# Designing a nanobody against a Pcc1-like subunit

An exposed β-strand beside a helix poses two chemical problems at once. The strand's backbone needs precisely aligned hydrogen-bond partners, while the nonpolar surface next to it needs side chains of complementary shape. A nanobody (VHH) faced such a site on the KEOPS complex Pcc1-like subunit from an unclassified Methanoregula. Every structure and binding effect described here was computed, and none was measured.

Target sequence: MQIEGTISTTHERAGCVADALRPDNLSSMETRAEGDRVITTISGRQVRSVIATVDDYLMNLAIAEDACSVSPHTAGAGRTRPAGKQEPR

Starting nanobody: EVQLVESGGGLVQAGGSLGLSCSASGLISGVSGMGWYRQAPGKQREFVARINNTPFLIYADTVKGRFTISRDNAKNTVYLQMNSLKPEDTAVYYCSSEEGPDDEYWGQGTLVTVSS

Modelled complex:
């Protein structure tokens, strides 16, 4: 018997997050972006194995989101900052 | 004391729909996941669906696209909407809950009979 899990999360930069996740995905996983959502399916034969894979995926998701959170901020170290307008440089 | 109570079972014709619910009491301290298993006569109990807090939704391939699991956290209640029912779905459906690796709880079961 095959088991399929689906997880859907909302991100400001879903495309960036999805692209960052794919290199780390196992062959049993597929990740796509749909609007502001990242959707990942995970397959397996045992519920416990699928749950463990989700836990690993969620850790990678947090890393990918952090990496993608720089936009729309004006990244670029040392940029001048008008008061209250841009962050960060 | 943890108690899980299923309801909504019954007799339904093939192609029909049926909604199950499972109310949990005594699980006030948070649950990592709740779900459904089923057991047909003479068969081993098999997984149907599970939902956790993320949410993360898991379905067996045999029910994917036909069954939908959902939950109401305020009521500690999990629902299983079963559509496009087939005679092969006839089974006793058990609600389950996990609070940790060794803390697994089960309801008494509710019978679903799908006639052709």
């Amino acid at each position: 018997m095959q088991i399929e899990g689906t997880i859907s999360t909302t991100h400001e930069r879903a495309g960036c997050v999805a692209d960052a996740l794919r290199p780390d995905n196992l062959s049993s996983m597929e990740t796509r972006a749909e609007g502001d959502r990242v959707i990942t399916t995970i397959s397996g034969r045992q519920v416990r194995s699928v749950i463990a894979t989700v836990d690993d995926y969620l850790m990678n998701l947090a890393i990918a989101e952090d990496a993608c959170s720089v936009s729309p901020h004006t990244a670029g170290a040392g940029r001048t900052r008008p008061a209250g307008k841009q962050e960060p440089r | 004391e943890v108690q899980l109570v299923e309801s909504g079972g019954g007799l339904v014709q093939a192609g029909g729909s049926l909604g199950l619910s499972c109310s949990a009491s005594g699980l006030i301290s948070g649950v990592s996941g709740m779900g459904w298993y089923r057991q047909a006569p003479g068969k081993q109990r098999e997984f149907v669906a599970r939902i956790n807090n993320t949410p993360f939704l898991i379905y067996a391939d045999t029910v994917k696209g036909r069954f939908t699991i959902s939950r109401d956290n305020a009521k500690n209640t999990v629902y299983l909407q079963m559509n496009s029912l087939k005679p092969e779905d006839t089974a006793v459906y058990y609600c389950s809950s996990e609070e940790g690796p060794d803390d697994e709880y089960w309801g008494q079961g509710t019978l679903v009979t799908v006639s052709s």

Residues are numbered sequentially along each chain, without an antibody numbering scheme. In the starting model, the binder's CDR2 loop ran along the target strand, with Leu57, Tyr59 and framework Asp61 making backbone hydrogen bonds to target Thr6, Glu4 and Gln2, respectively. Binder Phe47, Arg50 and Phe56 reached the helix. Each variant was built on the best design so far, called the current lead, and compared with it.

## The CDR2 strand and its surroundings

The first variant combined F56Q with Y59I and was expected to be a weaker binder. Binder Phe56 had lain against target Gly5, Thr6, Ile7, Val50 and Val54, but the variant could not be placed reliably. Polar glutamine may have suited that largely nonpolar patch poorly, although the two swaps were not separated.

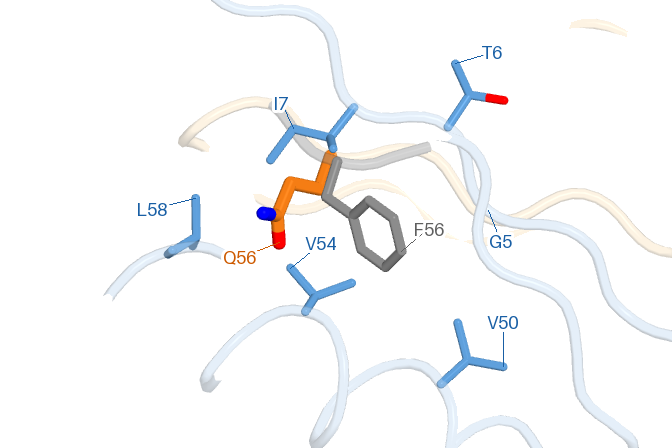
F56Q is overlaid on the earlier pose near target Gly5, Thr6, Ile7, Val50 and Val54, with the old side chain gray, the new one orange and target residues blue. Throughout, dashed lines are the polar contacts of just the one model drawn; the text counts only contacts that most of the models share.

R50K with Y59S was predicted to be damaging. Binder Arg50 had rested on target Ile51, and Tyr59 had paired with target Glu4. No dependable binding geometry emerged to show which shorter side chain mattered.

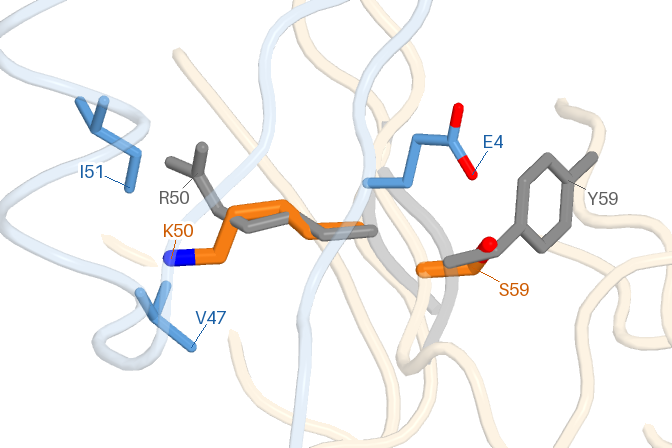
R50K and Y59S are shown with target Glu4, Val47 and Ile51.

N53S in CDR2 and G100Y in CDR3 were together predicted to be tolerated, without gain, and were not kept. Neither position held a steady contact with the target before or after.

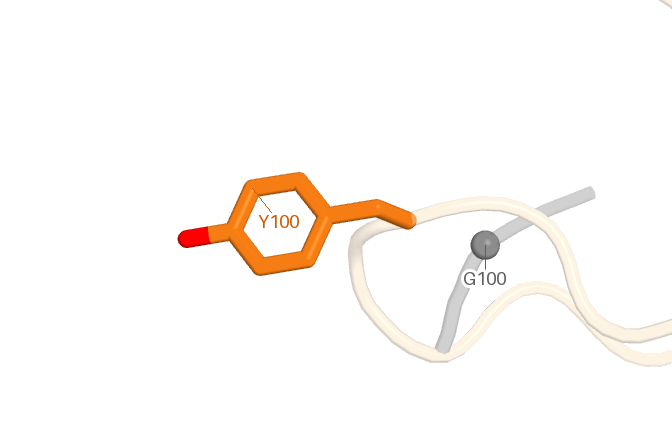
G100Y is shown with no target residue close enough to draw.

Pairing F56Q with Y59K was expected to hurt. The binder again gave up the ring that spanned the target's strand and helix, and its placement became uncertain. Lysine at position 59 could also have contributed.

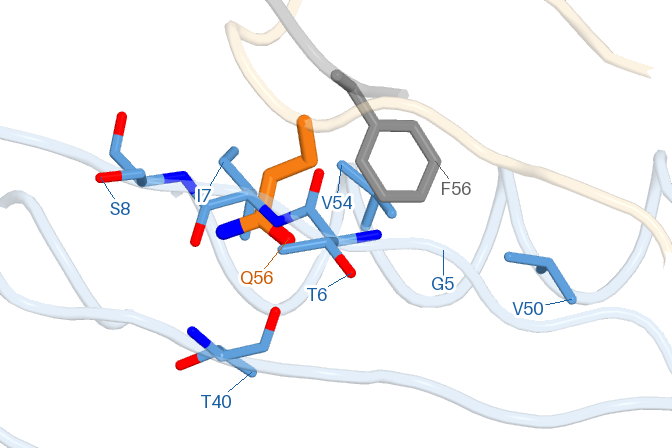
F56Q is overlaid on the earlier pose near target residues including Ile7, Val50 and Val54.

Y59F alone was predicted to be neutral, so the current lead stood. Binder Phe59 kept the backbone bond to target Glu4, although Thr54 lost contact with target Ile7. The tyrosine hydroxyl appeared dispensable, as befits a contact made through the main chain.

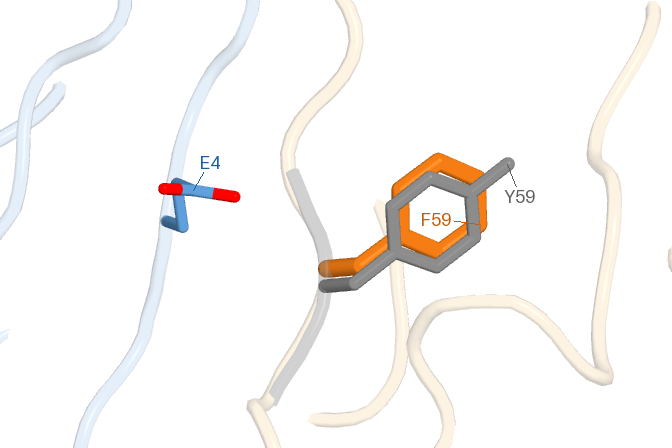
Y59F is shown beside target Glu4.

## The middle of the paired strand

A variant carrying F56W and I58P was expected to bind more weakly. Binder Ile58 had covered target Ile3 and Gly5, next to the patch under Phe56. With a larger ring and a proline introduced together, no convincing arrangement of the complex remained.

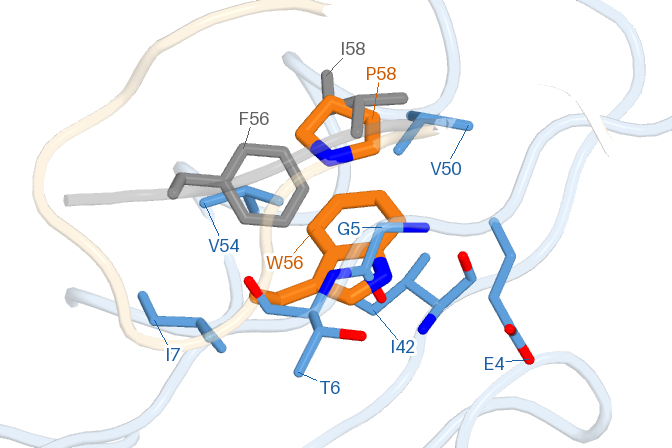
F56W and I58P are overlaid on the earlier pose near target Glu4 through Ile7, Val50 and Val54.

The swaps F56K and L57T were predicted to be damaging together, and left the binder's position unresolved. Threonine could in principle keep Leu57's backbone bond to target Thr6. A charge on Phe56's nonpolar patch was therefore the likelier problem, though this was an inference.

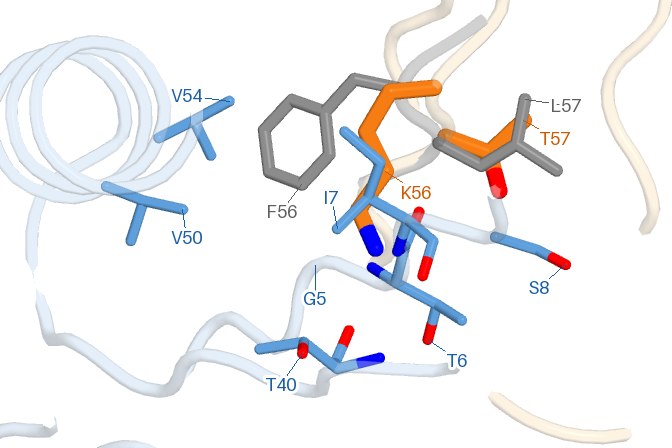
F56K and L57T are overlaid on the earlier pose near target Gly5 through Ser8, Val50 and Val54.

On its own, I58P was expected to hurt. Where isoleucine had fitted against target Ile3 and Gly5, proline was enough to leave the binder without a reliable placement. Proline lacks an amide hydrogen and restricts the backbone, so it probably distorted the strand between two hydrogen-bonded neighbors.

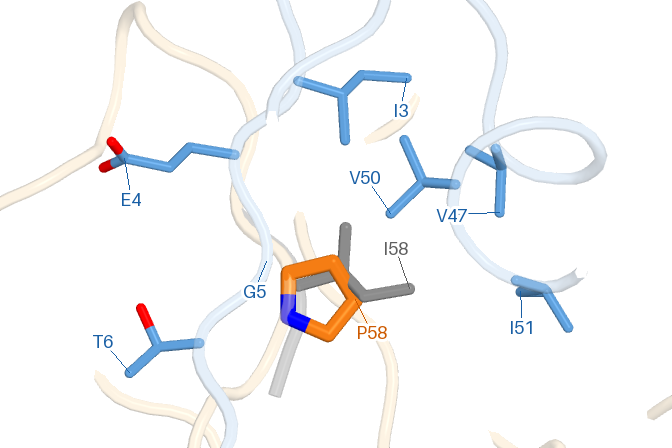
I58P is overlaid on the earlier pose near target Ile3 through Thr6, Val47, Val50 and Ile51.

## The CDR2 edge beside target Ile7

Combining P55A and L57M gave what was expected to be a weaker binder. Binder Pro55 had only grazed target Ile7, while Leu57 had paired with target Thr6. The variant's geometry was too uncertain to reveal a cause, and the starting design remained the current lead.

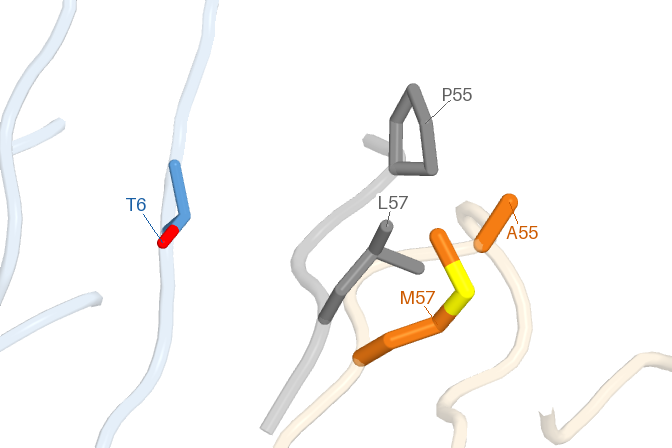
P55A and L57M are shown with target Thr6.

The single swap P55W was predicted to be advantageous, and this variant became the current lead. Unlike proline, binder Trp55 settled against target Ile7 and Leu58 and formed a backbone hydrogen bond with target Ser8. The gain plausibly came from both a broad nonpolar ring and a longer strand pairing. Its neighbors adjusted: binder Thr54 left target Ile7, and Phe56 exchanged target Gly5 and Thr6 for Ile51.

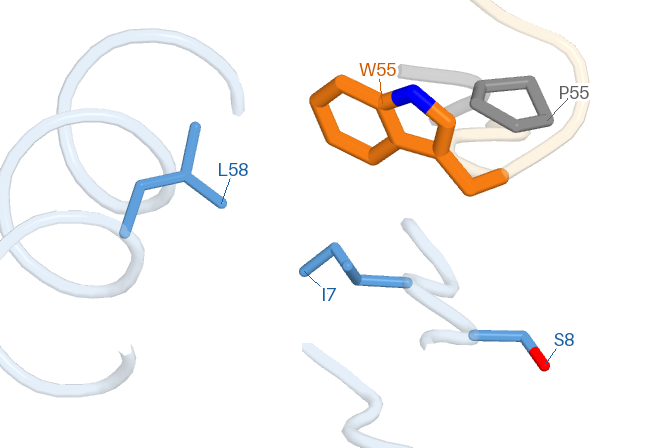
P55W is shown with target Ile7, Ser8 and Leu58.

## Side chains facing the target helix

F56N with I58W was predicted to be severely damaging. In the current lead, binder Phe56 touched target Ile7, Val50, Ile51 and Val54, and Ile58 touched target Ile3 and Gly5. The variant had no trustworthy placement. Lost nonpolar contact, crowding by tryptophan, or both could have been responsible.

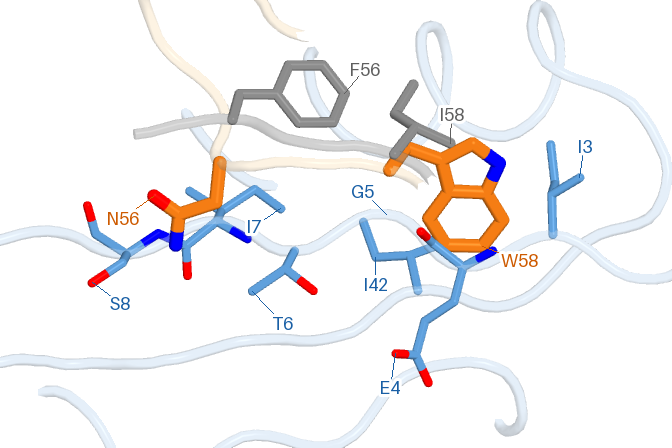
F56N and I58W are overlaid on the earlier pose near target Ile3 through Ser8 and Ile42.

The variant with R50F and L57M was expected to be a far weaker binder. Binder Arg50 had only brushed target Val47 and Ile51, and Leu57 had bonded to target Thr6 through its backbone. These contacts did not explain so large an effect, and the new complex was too uncertain to interpret.

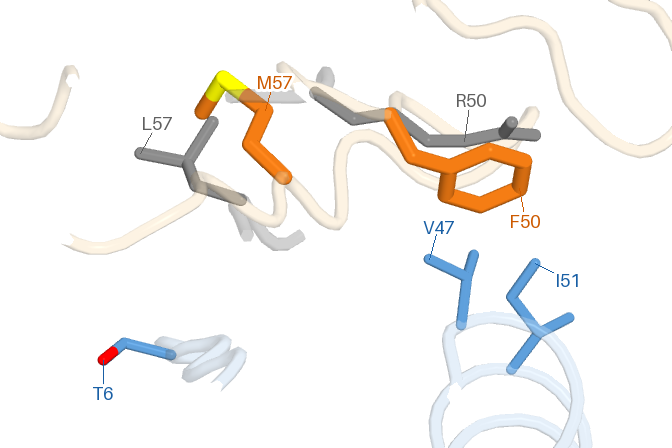
R50F and L57M are shown with target Thr6, Val47 and Ile51.

Together, L57T and I58M were expected to help, and both were carried forward. Binder Thr57 preserved the backbone bond to target Thr6. Met58 retained target Ile3 and Gly5 and also reached Val47, Val50 and Ile51 on the helix, while binder Phe56 withdrew from the latter two. Methionine's long, flexible chain may have filled the space between strand and helix better, and threonine generally favors β-strands, but neither swap was tested alone.

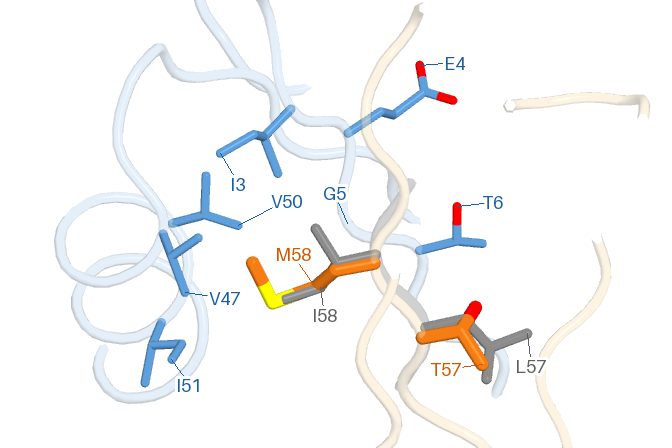
L57T and I58M are shown with target Ile3 through Thr6, Val47, Val50 and Ile51.

R50Y was expected to hurt and was set aside. Binder Arg50 had leaned on target Ile51, whereas tyrosine found no steady partner, and binder Met58 lost target Val47. A rigid ring apparently could not replace arginine's flexible chain against the helix.

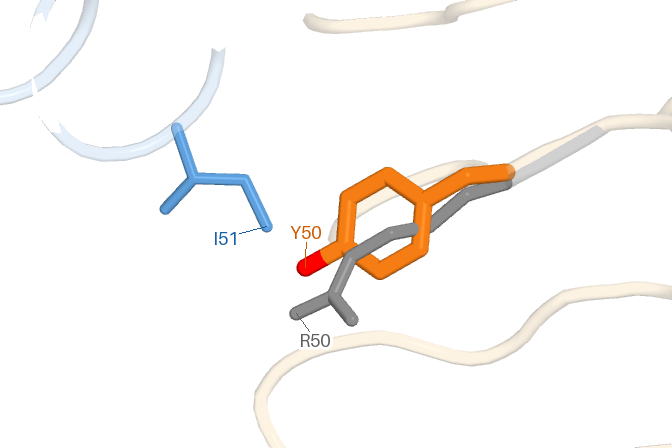
R50Y is shown beside target Ile51.

## Along CDR2 and in the outer loops

Introducing T54P and Y59L produced what was expected to be a stronger binder, which became the current lead. Binder position 54 had no steady target contact in either form, and Leu59 kept the backbone bond to target Glu4. The contacts thus left the gain unexplained. Proline might have stiffened the loop, but its effect was not isolated.

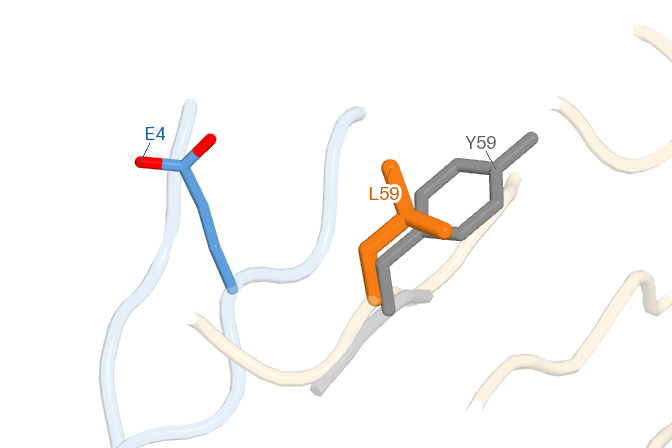
Y59L is shown beside target Glu4.

V31I in CDR1 and E104L in CDR3 were predicted to be tolerated but brought no advantage, and were not retained. Neither position engaged the target steadily before or after, although binder Phe56 regained contact with target Ile51.

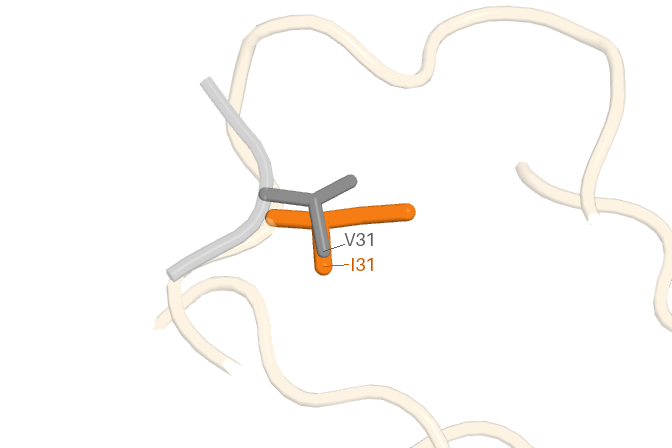
V31I is shown with no target residue close enough to draw.

L59I with D102E was expected to make little difference, leaving the current lead in place. Binder Ile59 made the same backbone bond to target Glu4, and position 102 still lacked a steady contact. This tolerance suggested that F56Q had been the main liability in the first variant, although the surrounding sequence differed.

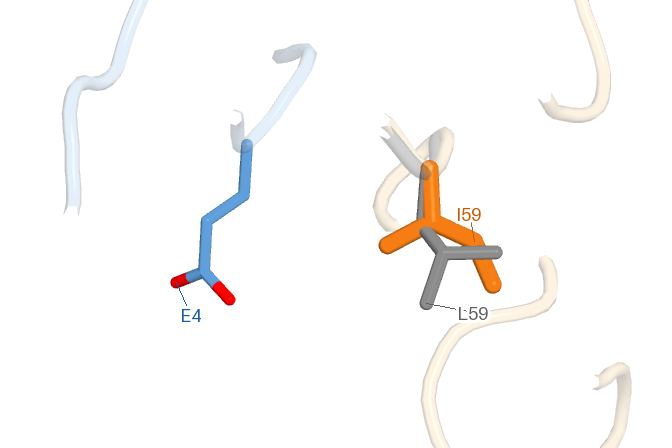
L59I is shown beside target Glu4.

The pair F56V and T57V was predicted to be damaging and was not kept. Binder Phe56 had reached target Val54 on the helix, whereas the shorter valine met target Ile7 on the strand. Binder Val57 kept the bond to target Thr6, and Trp55 gained target Thr9. Losing the helix contact may have outweighed those additions, though removing threonine's hydroxyl could also have mattered.

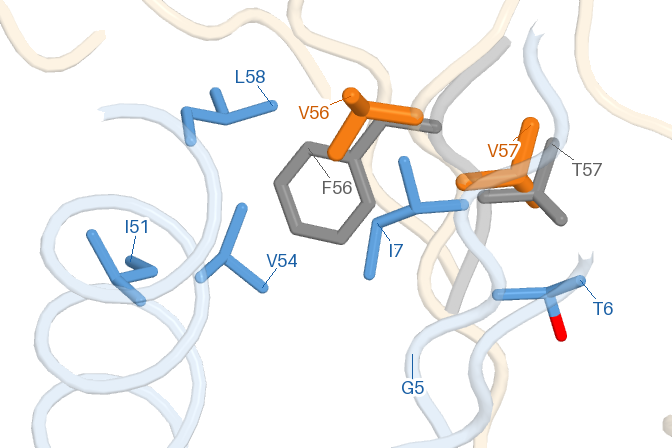
F56V and T57V are shown with target Gly5 through Ile7, Ile51, Val54 and Leu58.

## The whole interface

The best design carried T54P, P55W, L57T, I58M and Y59L. It was expected to be a far stronger binder than the starting nanobody, and its interface was modelled with moderate confidence.

Final nanobody: EVQLVESGGGLVQAGGSLGLSCSASGLISGVSGMGWYRQAPGKQREFVARINNPWFTMLADTVKGRFTISRDNAKNTVYLQMNSLKPEDTAVYYCSSEEGPDDEYWGQGTLVTVSS

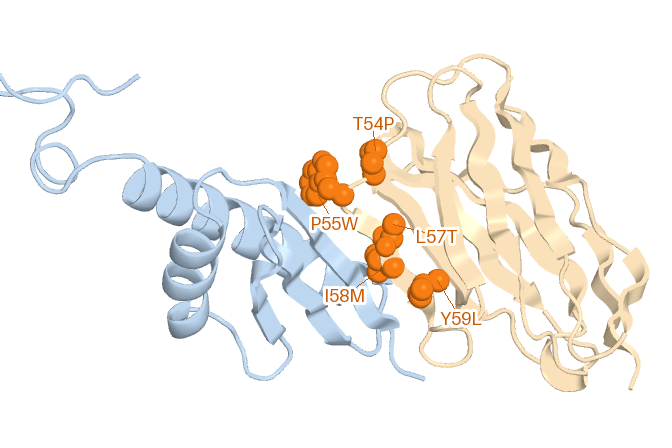
The final complex is shown with the target pale blue, the binder pale orange and the side chains that differ from the start as orange spheres.

The predictions favored a binder that paired with the target's strand, through backbone bonds from binder positions 55, 57, 59 and 61 to target Ser8, Thr6, Glu4 and Gln2. They also favored large nonpolar side chains reaching the helix: tryptophan at 55, phenylalanine at 56 and methionine at 58, the last alongside threonine at 57. Arginine was preferred at binder position 50, while 59 accepted aromatic or branched nonpolar residues. Binder Phe47 and Ala60 added packing, and Lys64 formed a salt bridge with target Glu4, though none of these was varied.

The predictions disfavored proline at binder position 58, aromatic rings at 50, and every combination that replaced Phe56 or put methionine at 57. The swaps tried in CDR1 and CDR3 offered no computed benefit, so the favored approach was to preserve the CDR2 strand and fit its side chains to the nonpolar surface between the target's strand and helix.